The target is a CoA-binding domain-containing protein.

Target sequence: MEETRPIDGLTDEDIREILTRYKKIALVGASPKPERDANIVMKYLLEHGYDVYPVNPKYEEVLGRKCYPSVLDIPDKIEVVDLFVKPKLTMEYVEQAIKKGAKVVWFQYNTYNREASKKADEAGLIIVANRCMMREHERLLGEK

Starting binder: GDGDEKYSFSKAGYKKLLKDPAFLREMLAFAEEFYREAQADPSFSERLRRIARQYYEFYREELERALQ

Co-folded model of the target and the binder:
């Protein structure tokens, strides 16, 4: 934890509950490039029982799954919006997460936007920040 | 998305930024303003105030570490 410390005020039990309770993930900033963290994390989540919907206006398909131009275009409920976009781009997707009825906005490393976070908080969403969904899953729910 | 490599979303890429005093000074300035706003604005929830405090404390500590 000393290398990267969470800034979201959530406990390990909070994170464990989120990861076990919510399986419908919109992964914003998805990429078909295997070296990109969004690709690595998407693959990991799919392998561990998550229903991951890639979101990126630039692509039609990522890892064999239809890629959506927005969270709102996904034809399923979405519980977690996992953000792999620059901070300045996160507000738009947080607004989509709110309209979609998501429960969690997850700011991956180096994506945190305070104005977007405030908007998510005002709408009652759980804010996860400065954490990676894959890394937290490995740490808290990984092979025993 | 893709394109700008200095916006790495990996743990390793972020750790490189946490060694850069220029990045840390910018983030600390942002975090300090956020913390001050959280203390003054009644629309902030207790959770968001805690986030603002932790965000400030994190970057202050990382800058101190990077300058040692």
């Amino acid at each position: 934890m000393e290398e990267t410390r969470p800034i979201d005020g959530l406990t390990d039990e909070d994170i464990r509950e989120i990861l076990t309770r919510y399986k419908k993930i919109a992964l914003v900033g998805a990429s078909p490039k295997p070296e990109r963290d969004a690709n690595i994390v998407m693959k990991y989540l799919l392998e561990h029982g998550y229903d991951v919907y890639p979101v990126n206006p630039k692509y039609e398909e990522v890892l064999g799954r239809k890629c959506y131009p927005s969270v709102l275009d996904i034809p399923d409920k979405i519980e977690v919006v996992d953000l792999f976009v620059k901070p300045k781009l996160t507000m738009e997707y947080v607004e989509q997460a709110i309209k979609k009825g998501a429960k969690v906005v997850w700011f991956q490393y180096n994506t945190y936007n305070r104005e977007a976070s405030k908007k998510a908080d005002e709408a009652g969403l759980i804010i996860v920040a400065n954490r990676c969904m894959m890394r937290e899953h490995e740490r808290l729910l990984g092979e025993k | 998305g893709d394109g700008d490599e200095k916006y790495s979303f990996s743990k390793a890429g972020y750790k490189k930024l946490l060694k850069d005093p220029a990045f840390l000074r910018e983030m600390l300035a942002f975090a300090e303003e956020f913390y001050r706003e959280a203390q003054a604005d009644p629309s902030f929830s207790e959770r968001l105030r805690r986030i603002a405090r932790q965000y400030y404390e994190f970057y202050r500590e990382e800058l101190e570490r990077a300058l040692q």

All structures and binding outcomes here are computed, not measured.

## Step 1

Problem: How would you rate the binder mutations Arg47→Met and Phe58→Glu?

Solution: Very harmful, by prediction. In the starting binder's helix 3, Phe58 rests against target Arg5 and Ile7, while Arg47 grazes target Leu10 and Asp121. The mutant cannot be placed reliably. A charge beside hydrophobic Ile7 may be costly, but either mutation could be responsible. The starting binder remains the current lead.

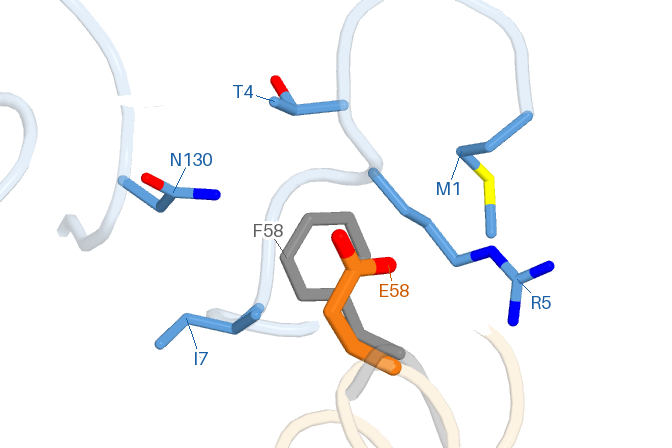
Phe58→Glu, with the old side chain gray, the new one orange, and target Met1, Thr4, Arg5, Ile7 and Asn130 blue. Each close-up shows one of several predicted models, with close polar atoms joined by dashes; the discussion ignores those that don't recur across predictions.

## Step 2

Problem: Do Asp4→Ile and Asp41→Thr reduce binding?

Solution: No, predicted binding holds. In the binder's loops, position 4 gives up a salt bridge to target Lys86, and position 41 a faint contact with target Lys118. New contacts, including a bridge from binder Lys11 to target Glu3, may compensate. Neither mutation is kept.

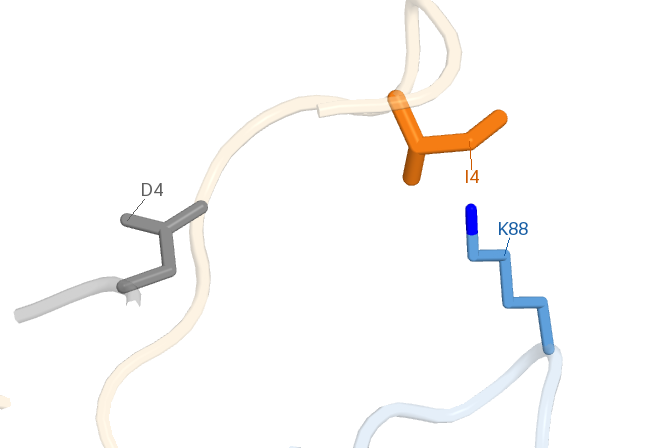
Asp4→Ile with target Lys88, the old binder overlaid on the new pose.

## Step 3

Problem: Could you say whether the binder attaches better after Ser8→Leu?

Solution: No, it is predicted to attach less well. Binder loop residue Ser8 brushes target Asp37, Tyr109 and Asn110. Leucine may be too bulky and nonpolar for this spot, though no dependable structure shows it. Serine stays.

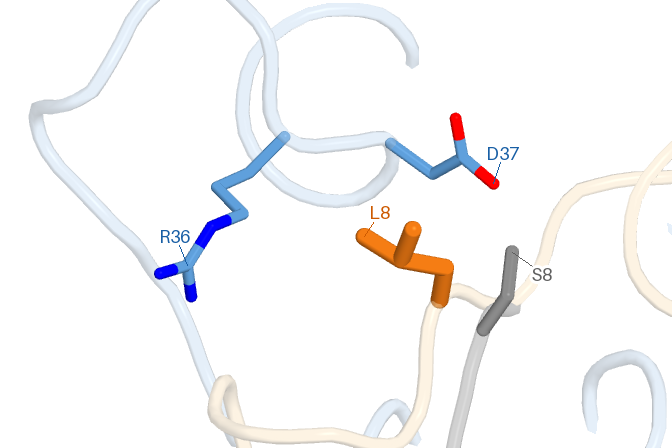
Ser8→Leu with target Arg36 and Asp37.

## Step 4

Problem: Should Tyr14→Trp go into the affinity-maturation round?

Solution: No; it is expected to undermine binding. Tyr14, in binder helix 1, lies against target Tyr109, Asn110 and Asn130, hydrogen-bonding to the last. The mutant's placement is uncertain, but tryptophan is larger and lacks the hydroxyl, so it may fit poorly.

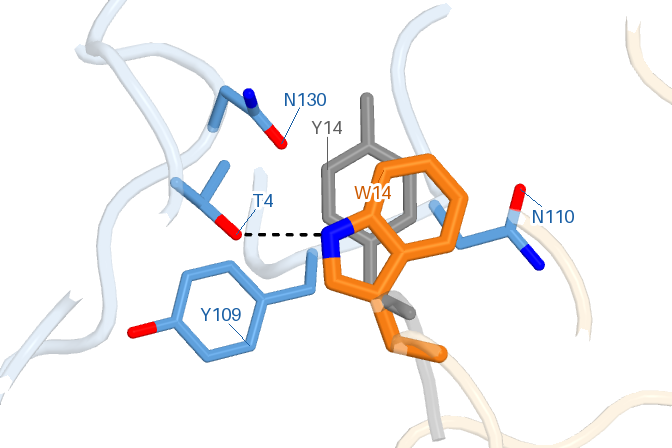
Tyr14→Trp with target Thr4, Tyr109, Asn110 and Asn130.

## Step 5

Problem: Are Leu48→Tyr and Gln54→Arg together affinity-enhancing or affinity-reducing?

Solution: Expected to be strongly reducing. In binder helix 3, Leu48 meets target Lys118 and Asp121, while Gln54 touches target Ile7 and hydrogen-bonds to the target's Gly9 backbone. No convincing complex emerges afterward. Either larger replacement could crowd the interface, and both are dropped.

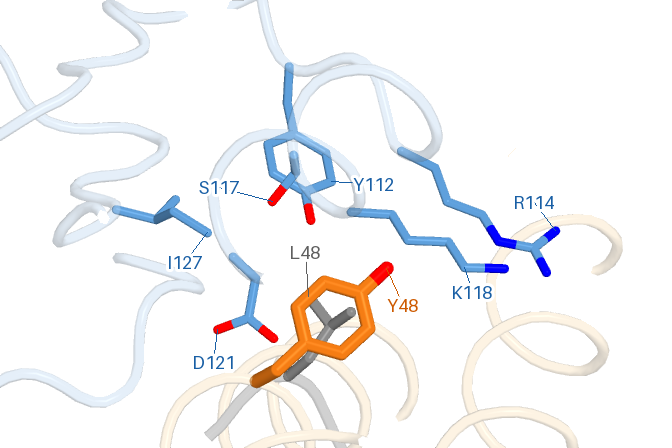
Leu48→Tyr with target Tyr112, Lys118, Asp121 and neighbors.

## Step 6

Problem: How would you rate Glu33→Asp with Gln54→Ser?

Solution: Neutral, by prediction. In binder helix 2, the shorter Asp33 scarcely reaches target Arg114, where glutamate forms a salt bridge. Binder Ser54 still touches target Ile7 but loses the backbone hydrogen bond. Neither lost interaction appears essential. The current lead is unchanged.

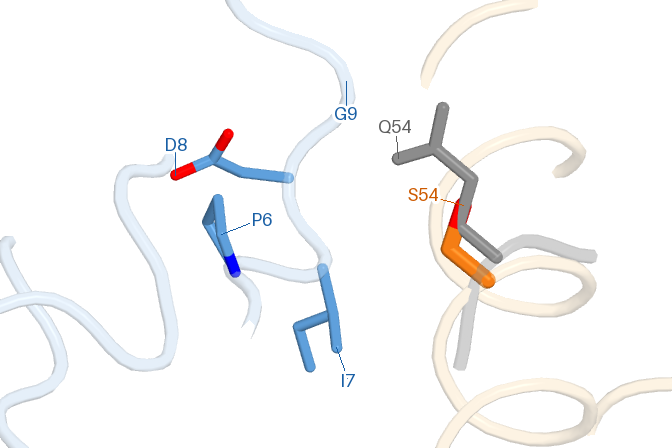
Gln54→Ser with target Pro6, Ile7, Asp8 and Gly9.

## Step 7

Problem: Do Leu48→Val and Glu61→Asp reduce binding?

Solution: Yes, they reduce predicted binding. Both shorten side chains in binder helix 3. Valine may fall short of target Lys118 and Asp121, or aspartate may miss glutamate's salt bridge to target Arg5. Without a reliable structure, these remain guesses. Neither is kept.

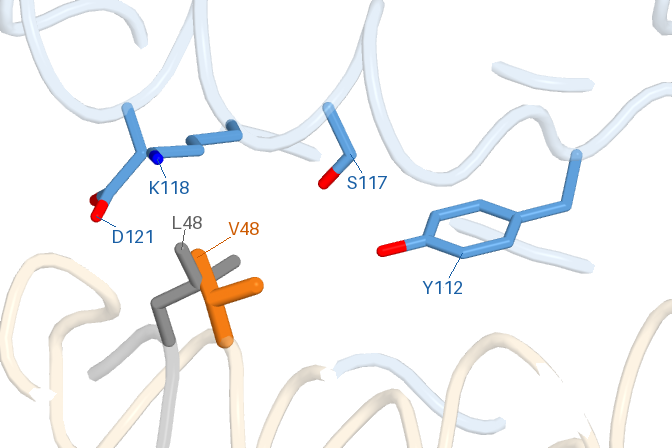
Leu48→Val with target Tyr112, Ser117, Lys118 and Asp121.

## Step 8

Problem: Could you say whether the binder attaches better after Gln54→Asn?

Solution: Yes, it is predicted to attach better. The shorter amide still leans on target Ile7 and now hydrogen-bonds to that residue's backbone instead of Gly9's. Binder Leu48 also gains contact with target Ser117. Since serine makes no such bond, asparagine's reach seems to suit this loop. This becomes the current lead.

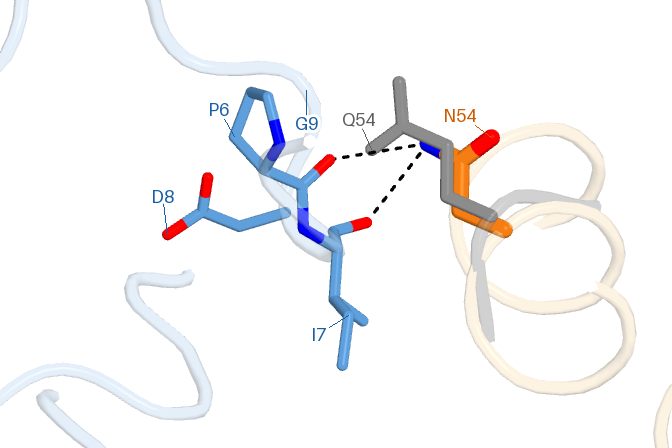
Gln54→Asn with target Pro6, Ile7, Asp8 and Gly9.

## Step 9

Problem: Should Gly3→Trp and Phe23→Asn go into the affinity-maturation round?

Solution: No; they undermine modelled binding. Unlike glycine, Trp3 in the binder's opening loop reaches target Pro57 and Lys58, while position 23 in helix 2 loses a light touch on target Asn110. Binder Tyr7 moves from target Lys86 and Pro87 to Gly29 and Val85, and binder Ser10 loses its backbone hydrogen bond to target Asp37. Either the loop's shift or the lost phenylalanine could be to blame.

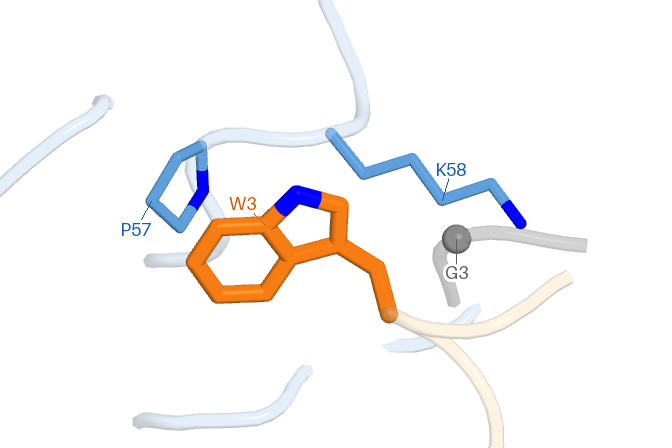
Gly3→Trp with target Pro57 and Lys58, the old binder overlaid on the new pose.

## Step 10

Problem: Is Phe9→Tyr affinity-enhancing or affinity-reducing?

Solution: Expected to be neither. This binder loop residue leaves target Phe84, Val85 and Thr111 for Lys86, and binder Tyr7 loses target Lys86 and Pro87. Gains elsewhere, including a backbone hydrogen bond from binder Lys11 to target Asp37, may offset this. Phenylalanine stays.

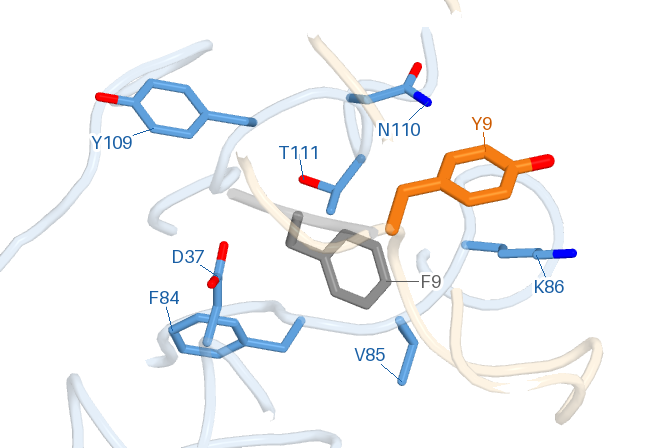
Phe9→Tyr with target Phe84, Val85, Lys86, Thr111 and neighbors.

## Step 11

Problem: How would you rate Phe34→Trp?

Solution: Predicted to be neutral. The larger ring in binder helix 2 stays against target Arg114 and exchanges target Tyr112 for Lys118, apparently an even trade. The current lead stands.

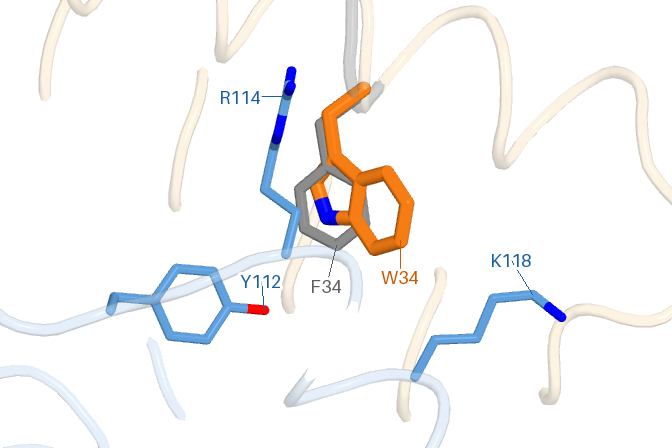
Phe34→Trp with target Tyr112, Arg114 and Lys118.

## Step 12

Problem: Do Ser10→Thr and Arg47→Leu reduce binding?

Solution: Yes, computed binding falls sharply. In the current lead, Ser10 makes a backbone hydrogen bond to target Asp37, and Arg47 a salt bridge to target Asp121. The mutant yields no trustworthy complex. Leucine cannot form that bridge, and branched threonine may distort the loop, but their effects cannot be separated. Both are discarded.

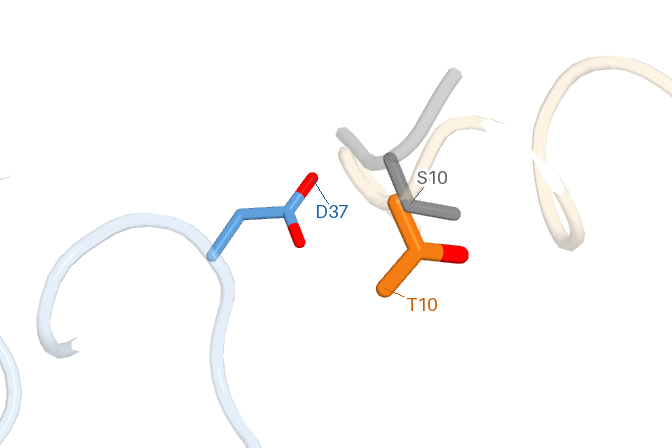
Ser10→Thr with target Asp37.

## Step 13

Problem: Does the binder attach better after Tyr55→Phe?

Solution: No, it is predicted to attach about as before. Either ring in binder helix 3 sits against target Ile7 and Tyr112, suggesting that the hydroxyl adds little. Tyrosine is retained.

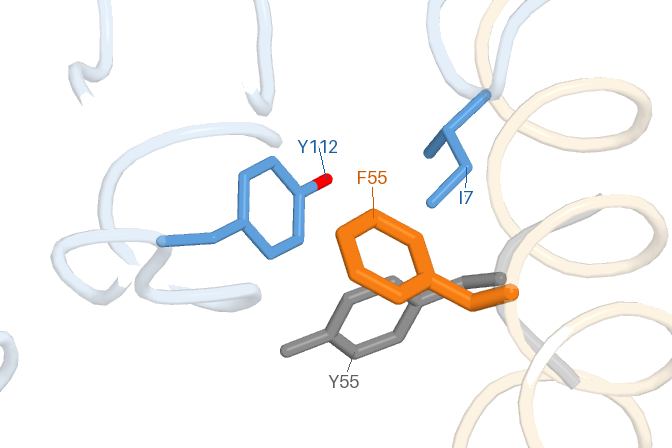
Tyr55→Phe with target Ile7 and Tyr112.

## Step 14

Problem: Should Phe30→Tyr go into the affinity-maturation round?

Solution: Optional; predicted binding seems unaffected. This residue in binder helix 2 keeps its backbone hydrogen bond to target Arg114 and adds packing there, while binder Ser43 loses a hydrogen bond to target Lys118. The changes may cancel. The mutation is not adopted.

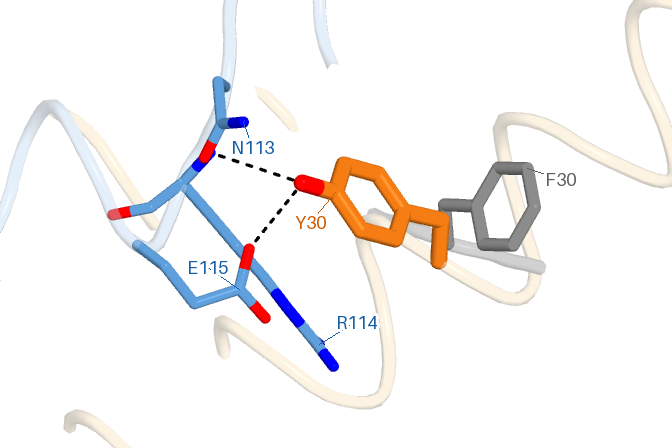
Phe30→Tyr with target Asn113, Arg114 and Glu115.

## Step 15

Problem: Are Lys11→Ile and Phe58→Tyr together affinity-enhancing or affinity-reducing?

Solution: Expected to be neither. Ile11, in binder helix 1, keeps contact with target Tyr109 and adds target Thr4 and a backbone hydrogen bond to Asp37. Binder position 58, touching only target Ile7 in the current lead, now also reaches Thr4 and Arg5. Contacts lost by binder Tyr7 and Phe9 may balance these gains. The current lead stands.

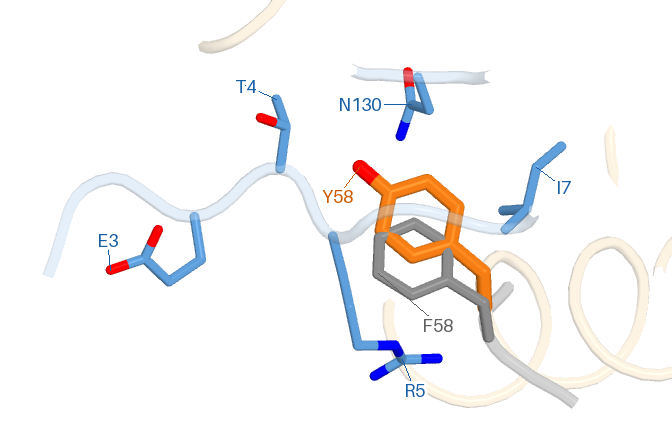
Phe58→Tyr with target Glu3, Thr4, Arg5, Ile7 and Asn130.

## Step 16

Problem: How would you rate Phe30→Asp with Phe58→Tyr?

Solution: Highly beneficial, by prediction. Binder Asp30 replaces a backbone hydrogen bond to target Arg114 with packing and a salt bridge, while binder Tyr58 covers target Arg5 as well as Ile7. Binder Tyr55 also reaches Arg114, although the binder's Ser10 and Ser43 lose hydrogen bonds. Charge pairing is a plausible explanation, but neither mutation is tested alone, so the credit goes to the pair. Both enter the current lead.

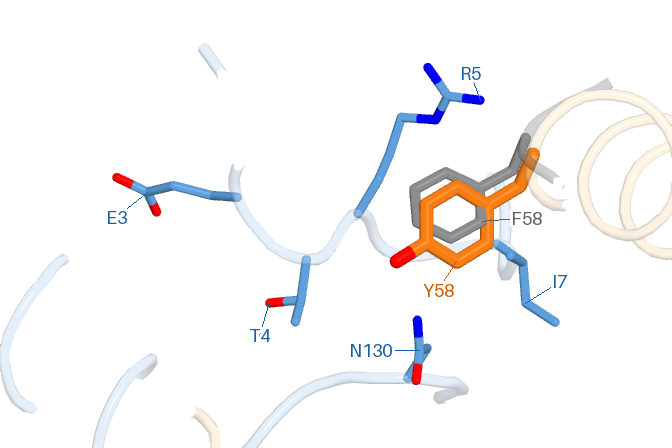
Phe58→Tyr with target Glu3, Thr4, Arg5, Ile7 and Asn130.

## Step 17

Problem: Does Lys11→Arg reduce binding?

Solution: No, modelled binding holds. Like lysine in the current lead, arginine forms a salt bridge with target Glu3 and lies against target Tyr109 and Arg135. Any repulsion from the positive Arg135 presumably persists too. Lysine stays.

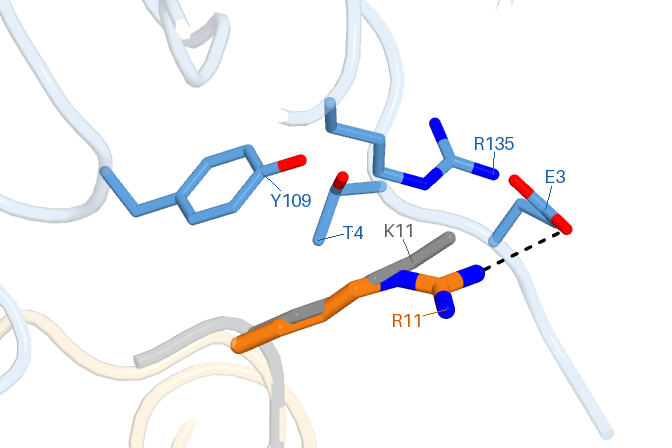
Lys11→Arg with target Glu3, Thr4, Tyr109 and Arg135.

## What this target wants

The best design carries Phe30→Asp, Gln54→Asn and Phe58→Tyr. It is predicted to bind far better than the starting binder, with a confidently modelled interface.

Final binder: GDGDEKYSFSKAGYKKLLKDPAFLREMLADAEEFYREAQADPSFSERLRRIARNYYEYYREELERALQ

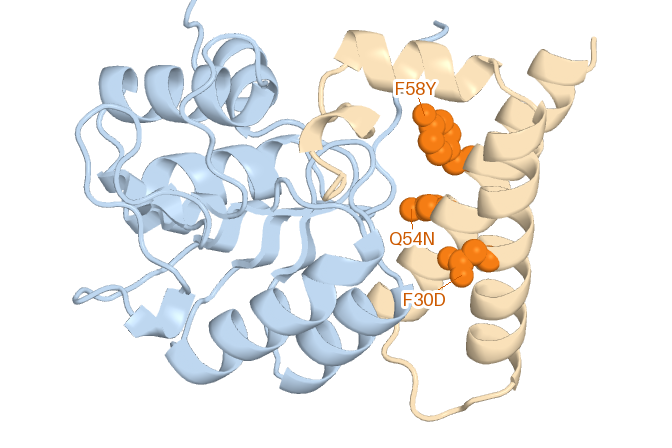
The final complex, with the target pale blue, the binder pale orange and the mutated side chains as orange spheres.

The predictions favor acidic side chains around target Arg114, supplied by binder Asp30, Glu33 and Glu37, with an aromatic ring at 34. In binder helix 3, they favor Asn54 for bonding to the target's Ile7 backbone, and hydrophobic Ile51 and rings at 55 and 58 along target Arg5, Ile7, Tyr112 and Ile127. Binder Leu48 sits against target Lys118, while binder Arg47 and Glu61 pair with target Asp121 and Arg5, respectively. Binder Tyr7 and Phe9 cover the target's Phe84–Pro87 stretch, and binder Tyr14 lies against target Tyr109, Asn110 and Asn130.

Conservative swaps at binder positions 9, 11, 34 and 55 appear tolerated. The predictions disfavor leucine at 8 and tryptophan at 14. More tentatively, because the evidence comes from paired mutations, they argue against resizing binder Leu48, removing the charge at 47, placing an acid at 58, or combining tryptophan at 3 with asparagine at 23.